# Reshaping a nanobody against an ADP-ribosyl-(dinitrogen reductase) hydrolase

Our target was ADP-ribosyl-(dinitrogen reductase) hydrolase from a Halothiobacillaceae bacterium.

Target sequence: MELLISQRIKEKLLAKTPPVHEDEIAQCFANRSGKFLIDLRAEHQTDPATRWFIAETNAGRQLKVIFVPTEDGIRIKSAYDPEPAAVRLYYDKAFN

Starting nanobody, numbered sequentially along the chain: QVQLVESGGGLVQAGGSLRLSCGASGTIFSNLVMGWYRQASGKQRELVASIGDRGGTNYADSVKGRFTISRDNAKNTVYLQMNSLKPEDTAVYYCKAIDLKGGRPTSYWGQGTQVTVSS

Predicted structure:
């Protein structure tokens, strides 16, 4: 799995509270249980479409990961600790 | 306390079939999302298949059309039917349960069962 993370995104991730590290994102892809969902928010419509999922790191930290699939790999747009409503939405939509 | 017990692993020739089972106890089985993961030596663990609490399924592209996940709620068991096995399917296969009860989902893992596909 090839993660593509720009310098701007790396800085954004490290500014999170607590910081989000690249290995945590890789762990979330490895631990994914559900489908990737399409980001349907109007301000985030992209080509190719932005996708997201929720998974745990190996330490149990729950992250929402937002990415765009590309020919060269997986371009990370963001990752952060999700709000409870987003967690409920993910588990409702991504498994059924 | 959720407990997962895997069975059905073993050695099989390429082109053969194998059925994995994972029995779950310690909670209401129908509330669980169940999944199978695999980890080949020296590689990162990957999702193989999952089945939701209402029966929706998801498969890795590499196994679509060959593997089938199913659940039997009366027996508290999830199955992975593996057909047309290839040497590339050789891995330790892990059962995972996600308990959706409460506000934060909780994950549980089985101990793993070895599947070896010889050419």
């Amino acid at each position: 799995m090839e993660l593509l993370i720009s310098q701007r995104i790396k800085e954004k991730l490290l500014a999170k509270t607590p910081p989000v590290h690249e290995d945590e994102i890789a762990q979330c892809f490895a631990n994914r249980s559900g489908k990737f969902l399409i980001d349907l928010r109007a301000e985030h419509q992209t080509d190719p479409a932005t996708r997201w999922f929720i998974a745990e790191t190996n330490a149990g930290r729950q992250l929402k990961v937002i990415f765009v699939p590309t020919e060269d790999g997986i371009r990370i747009k963001s990752a952060y600790d999700p709000e409870p409503a987003a967690v409920r939405l993910y588990y409702d939509k991504a498994f059924n | 306390q959720v407990q997962l017990v895997e069975s059905g692993g073993g050695l099989v020739q390429a082109g053969g079939s194998l059925r994995l089972s994972c029995g779950a106890s310690g909670t209401i089985f129908s509330n669980l999302v169940m999944g199978w993961y695999r980890q080949a030596s020296g590689k990162q663990r990957e999702l193989v298949a999952s089945i939701g609490d209402r029966g929706g399924t998801n498969y890795a592209d590499s196994v679509k059309g060959r593997f089938t996940i199913s659940r039997d709620n009366a027996k508290n068991t999830v199955y992975l039917q593996m057909n047309s096995l290839k040497p590339e399917d050789t891995a330790v296969y892990y059962c995972k349960a996600i308990d959706l009860k409460g506000g934060r989902p909780t994950s549980y893992w089985g101990q793993g069962t070895q599947v070896t596909v010889s050419s």

Every structure and binding effect here was computed, and none was measured in an experiment.

## CDR2 and its neighboring loops

We began with G52S/P105S, and predicted binding was about the same. In CDR3, Pro105 had rested against the target's Val87 and Tyr91. Serine, in a different pose, made a backbone hydrogen bond with target Gln62 instead, while Ser52 in CDR2 only grazed target Arg88. The starting design remained the running best.

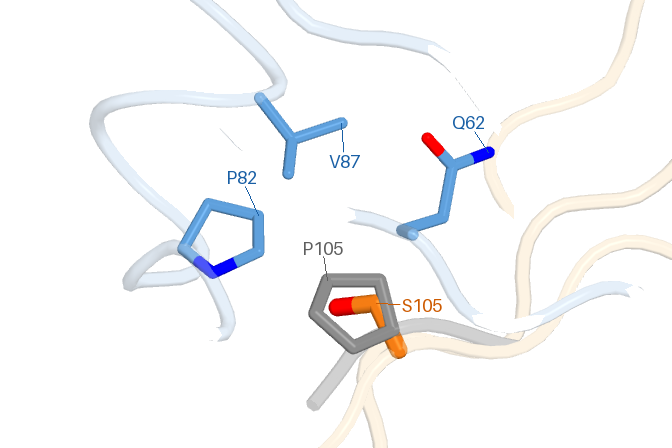
P105S near target Gln62, Pro82 and Val87, with the old binder laid onto the new pose (old side chain gray, new orange, target blue). Throughout, dashed lines are the polar contacts of just the one model drawn; the description keeps to bonds found in a majority of the models.

With T57S/N58K, predicted binding became much weaker. Both mutations sat in CDR2, where Asn58 had leaned against target Lys35. A lysine there might be repelled, but with no reliable pose that was only a guess.

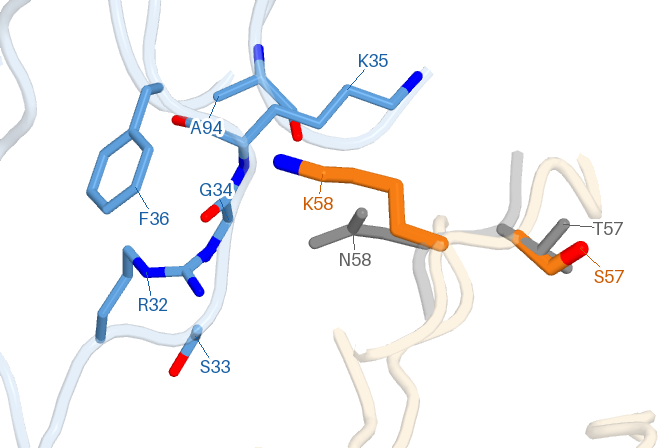
T57S/N58K laid onto the earlier pose, near target Ser33, Gly34 and Lys35.

G56Y/P105S weakened predicted binding. It put a large ring where CDR2 had skimmed target Phe95 and Asn96, and removed the proline beside target Val87 and Tyr91. The model could not place this variant with confidence.

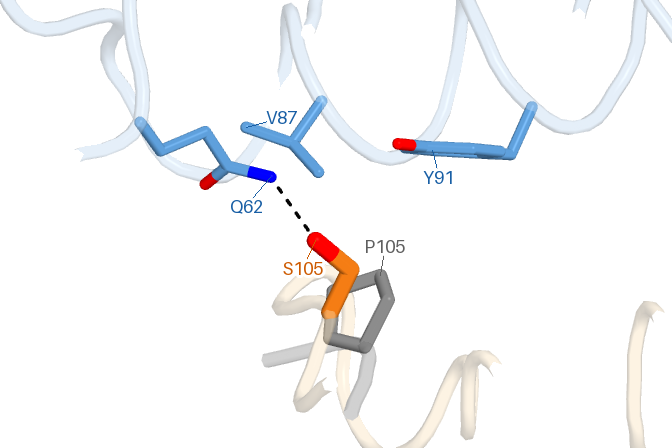
P105S with target Gln62, Val87 and Tyr91.

For R54A/N58Q, predicted binding was far weaker. The binder's Arg54 had formed a salt bridge with target Asp92, which alanine cannot do. That loss may have mattered, but position 58 changed too, and the pose was uncertain.

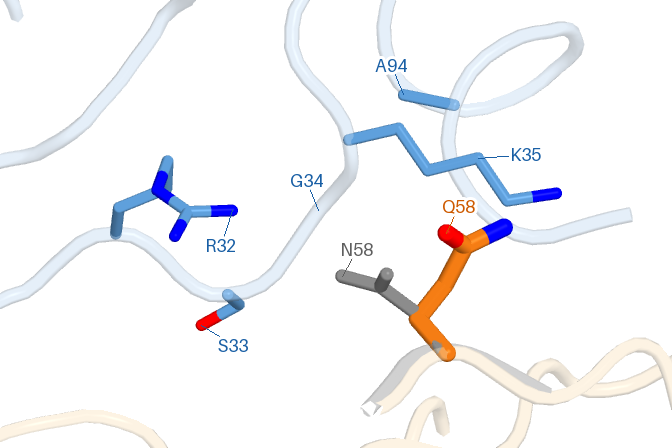
N58Q laid onto the earlier pose, near target Ser33, Gly34 and Lys35.

V33L/N58S left predicted binding essentially unchanged. The pose shifted, and position 33 in CDR1 traded target Phe95 for Tyr91, still pairing a hydrophobic side chain with an aromatic ring. Ser58 gave up the contact with target Lys35. We were still on the starting design.

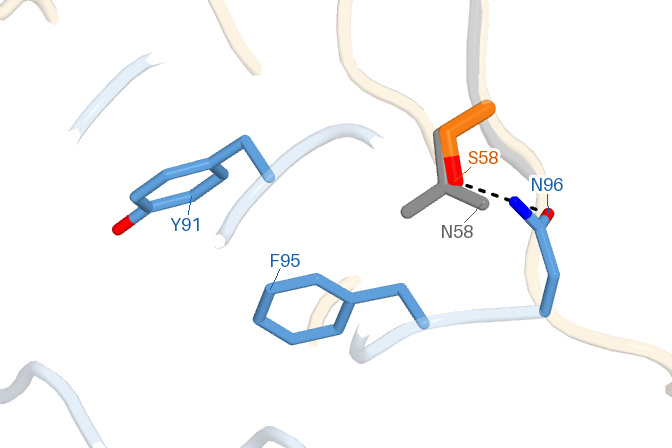
N58S near target Tyr91, Phe95 and Asn96, with the old binder laid onto the new pose.

## The loop margins and the aromatic patch

The next step, I28T/D99L, gave stronger predicted binding and became the running best. Notice that neither position, in CDR1 and CDR3 respectively, touched the target steadily before or after. The contacts did not explain this result.

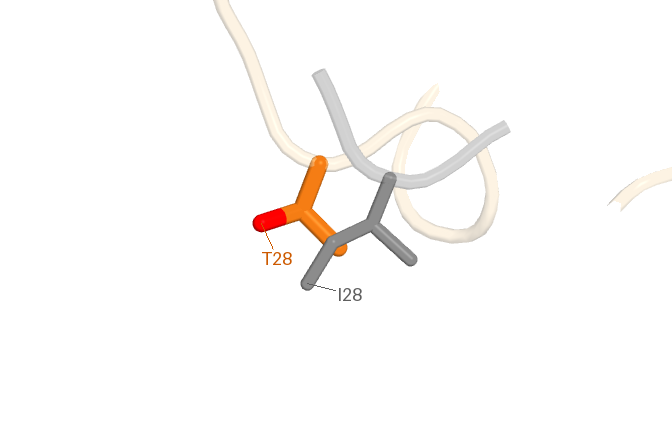
I28T, with no target residue close enough to be drawn.

Predicted binding was much weaker after G52Y/R54Y. Tyrosine may have crowded the space Gly52 left near target Phe95, and the binder again gave up the arginine that paired with target Asp92. No dependable pose emerged to test either idea.

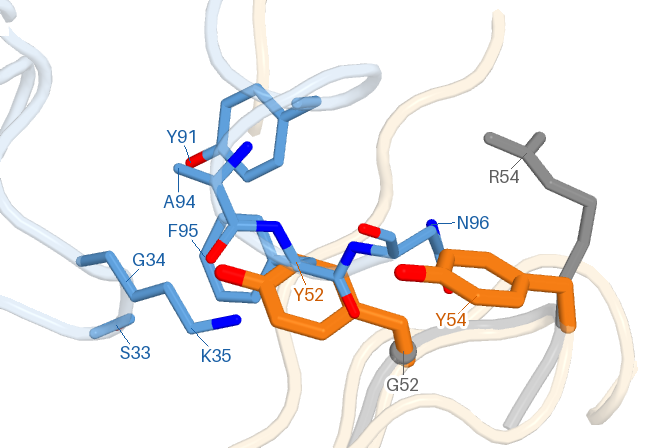
G52Y/R54Y laid onto the earlier pose, near target Tyr91, Phe95 and Asn96.

G52S/P105M made predicted binding much stronger, and both mutations were carried forward. Ser52 now lay against target Phe95 and hydrogen-bonded to its backbone. The long, flexible Met105 kept proline's contacts with target Val87 and Tyr91 and also reached Ile54, Tyr90 and Phe95. Fuller coverage of this hydrophobic patch plausibly outweighed the loss of the binder's salt bridge to target Asp92, though neither mutation could be credited alone.

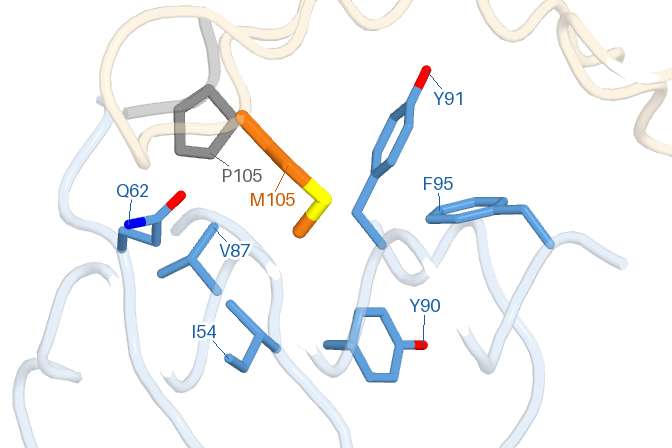
P105M among target Ile54, Gln62, Val87, Tyr90, Tyr91 and Phe95.

G56N/M105I produced weaker predicted binding. Asn56 gained a hydrogen bond to target Asn96, but the shorter, branched Ile105 no longer reached target Ile54 or Phe95. The binder's Ser52 also lost its bond to the Phe95 backbone.

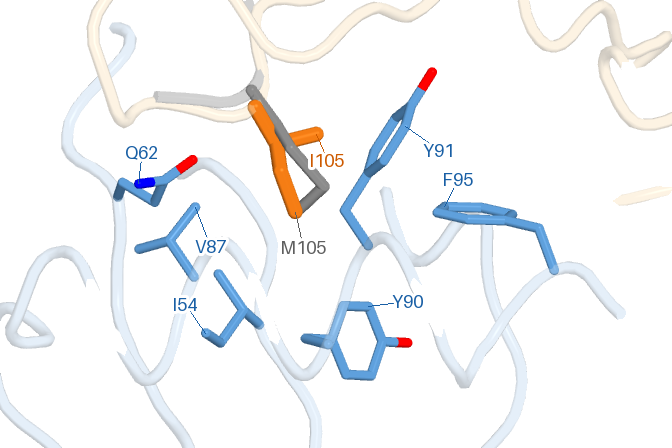
M105I among target Ile54, Val87, Tyr90, Tyr91 and Phe95.

S50L/T106N made little difference to predicted binding, so the running best stayed. Leu50 in CDR2 filled space against target Ser33 and Phe95, while position 106 in CDR3 still only brushed target Glu56. Contacts lost elsewhere, including that of Met105 with target Val87, may have offset the gain.

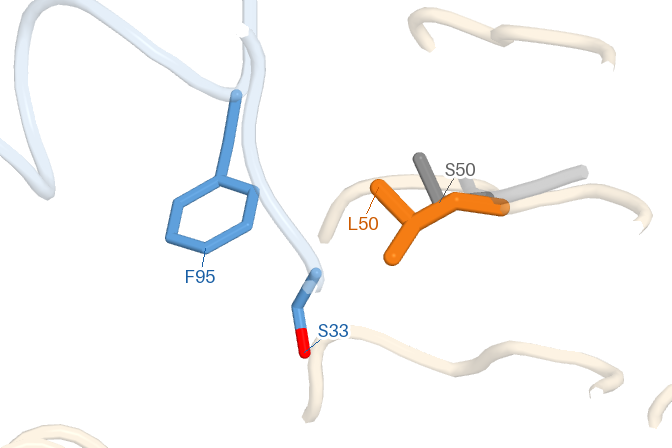
S50L beside target Ser33 and Phe95.

## CDR3 along the target's strands

With M105P/S107G, predicted binding was stronger, and this became the running best. The restored proline gave up the hydrophobic patch and settled against target Gly60. Gly107 exchanged serine's hydrogen bonds to target Glu56 for a backbone-to-backbone bond with Gly60. The pose shifted, and the binder's Asp53 gained a salt bridge with target Arg88. Having no side chain may have let position 107 approach the strand more closely.

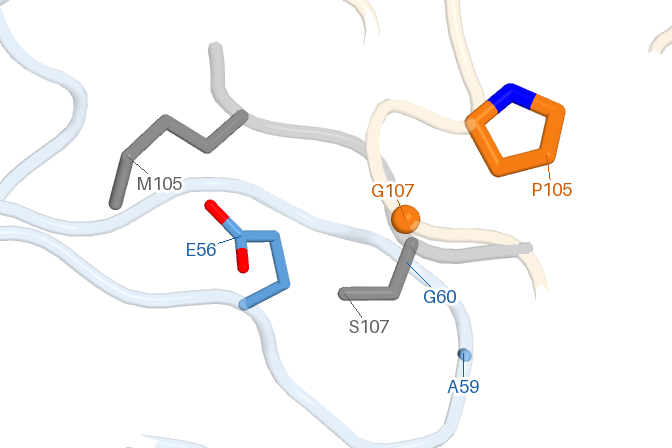
M105P/S107G near target Glu56, Ala59 and Gly60, with the old binder laid onto the new pose.

T57F/I98W led to far weaker predicted binding. Thr57 had made a backbone hydrogen bond with target Asn96, which Phe57 lost. In CDR3, Ile98 had fitted against target Glu56 and Tyr91, whereas the bulky tryptophan met Ser33 and Phe95. The two rings may have been too large for this fit.

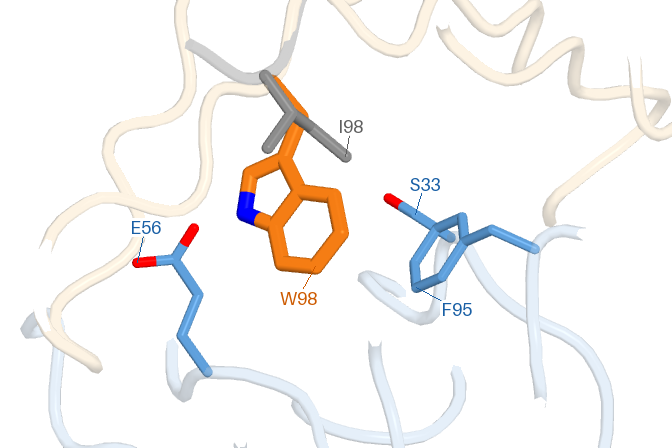
I98W near target Ser33, Glu56 and Phe95, with the old binder laid onto the new pose.

Predicted binding was also far weaker with G56T/P105S. Ser105 bonded to the backbone of target Gln62, replacing proline's contact with Gly60. Thr56 made only glancing contact with target Asp92, and the binder's Asn58 lost its hold on target Ser33 and Phe95.

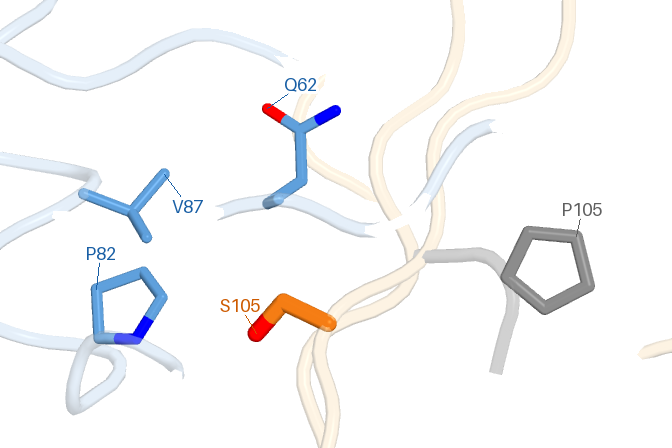
P105S near target Gln62, Pro82 and Val87, with the old binder laid onto the new pose.

G56S/G107Y weakened predicted binding greatly. Ser56, like glycine, hardly met the target. Tyr107 lay against target Glu56 and hydrogen-bonded to Gln62 and Tyr91, but the backbone bond to Gly60 was gone, as was the salt bridge from Asp53 to target Arg88. New side-chain bonds apparently did not compensate.

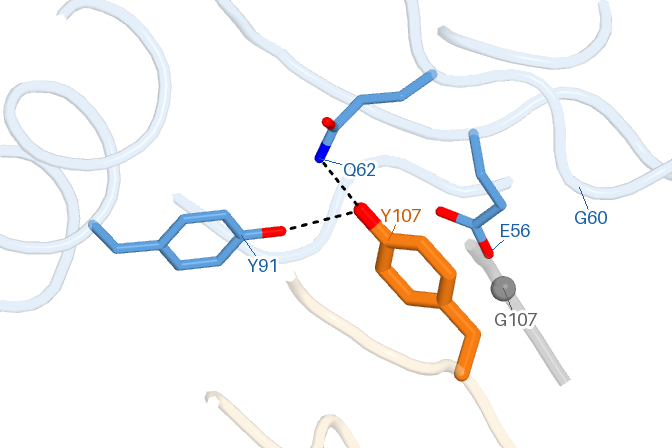
G107Y with target Glu56, Gly60, Gln62 and Tyr91.

I51V/G107L gave weaker predicted binding. Position 51 in CDR2 stayed at the fringe of target Phe95. Leu107 touched target Glu56 and Gly60 but, like tyrosine, lacked glycine's backbone bond, again suggesting that a bulky side chain interfered with the strand pairing.

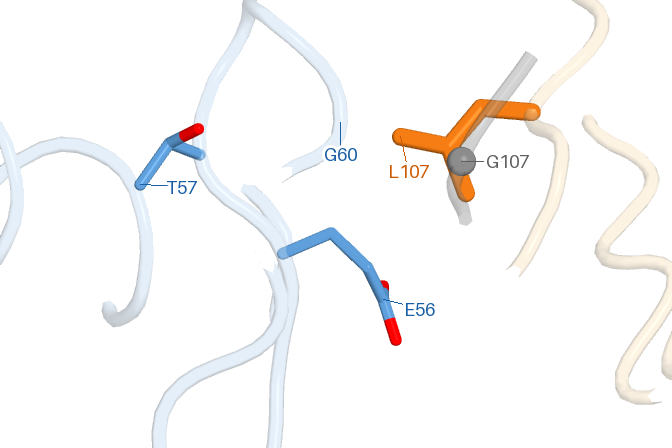
G107L with target Glu56, Thr57 and Gly60.

## CDR2 between the target's Ser33 and Asn96

For S50L/T57V, predicted binding was much weaker. Ser50 now had a hydrogen bond to the target's Ser33 backbone, unlike when leucine was first tried. Leu50 traded it for contact with target Phe95, while the binder's Val33 and Ser52 lost theirs with that ring. Val57 kept the backbone bond to target Asn96 but removed a hydroxyl, so either mutation could have contributed.

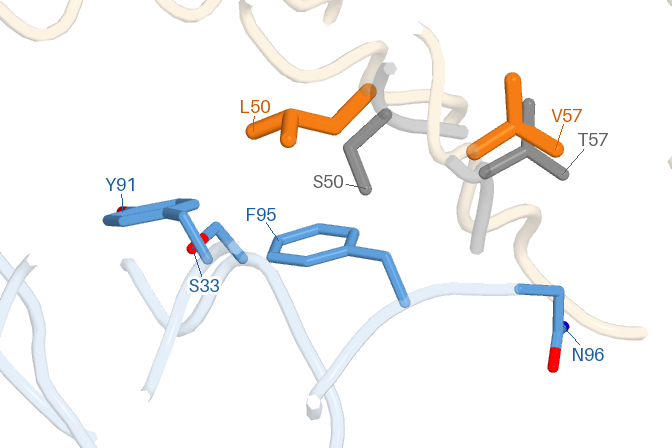
S50L/T57V near target Ser33, Tyr91, Phe95 and Asn96.

I51L/T57S resulted in weaker predicted binding. Leu51 still only skirted target Phe95, and Ser57 kept the backbone bond to target Asn96. Over in CDR3, Pro105 and Thr106 lost their contacts with target Gly60. The local contacts did not explain why.

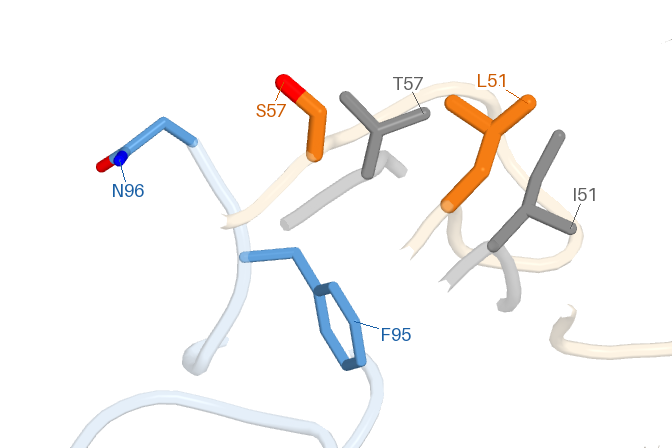
I51L/T57S near target Phe95 and Asn96.

## The whole interface

The best design overall came from the M105P/S107G step. It carried I28T/G52S/D99L/S107G relative to the start, with position 105 back at proline. Its predicted binding was far stronger than the starting design's, and its interface was modelled with confidence.

Final nanobody: QVQLVESGGGLVQAGGSLRLSCGASGTTFSNLVMGWYRQASGKQRELVASISDRGGTNYADSVKGRFTISRDNAKNTVYLQMNSLKPEDTAVYYCKAILLKGGRPTGYWGQGTQVTVSS

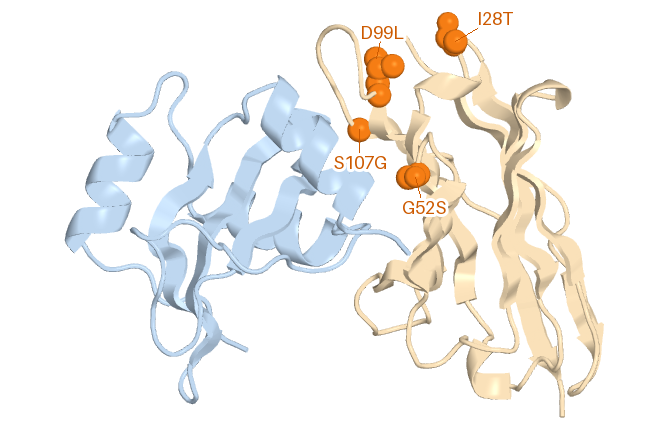
The final complex, with the target pale blue, the binder pale orange and side chains that differ from the start as orange spheres.

So what did this target want? The predictions favored hydrophobic side chains of moderate size at binder positions 33, 98 and 100, covering target Tyr91 and Phe95, with a small serine at 52 against Phe95. They favored a CDR3 backbone paired with target Gly60 through Thr106 and Gly107. Position 105 suited proline in that pose, and methionine in the pose that reached the hydrophobic patch.

Polar and charged groups carried the rest. The binder's Tyr37, Arg45, Ser50, Asn58 and Lys96 hydrogen-bonded to the target's Asn31 to Ser33 stretch. Its Asp53, Arg54, Lys96 and Arg104 formed salt bridges with target Arg88, Asp92, Glu56 and Asp81, respectively.

The predictions argued against replacing the binder's Ile51, Arg54, Gly56 or Thr57, against longer side chains at 58, and against bulk at 52, 98 or 107. Because every mutation came with a partner, these were patterns across pairs, and no single position's effect was isolated.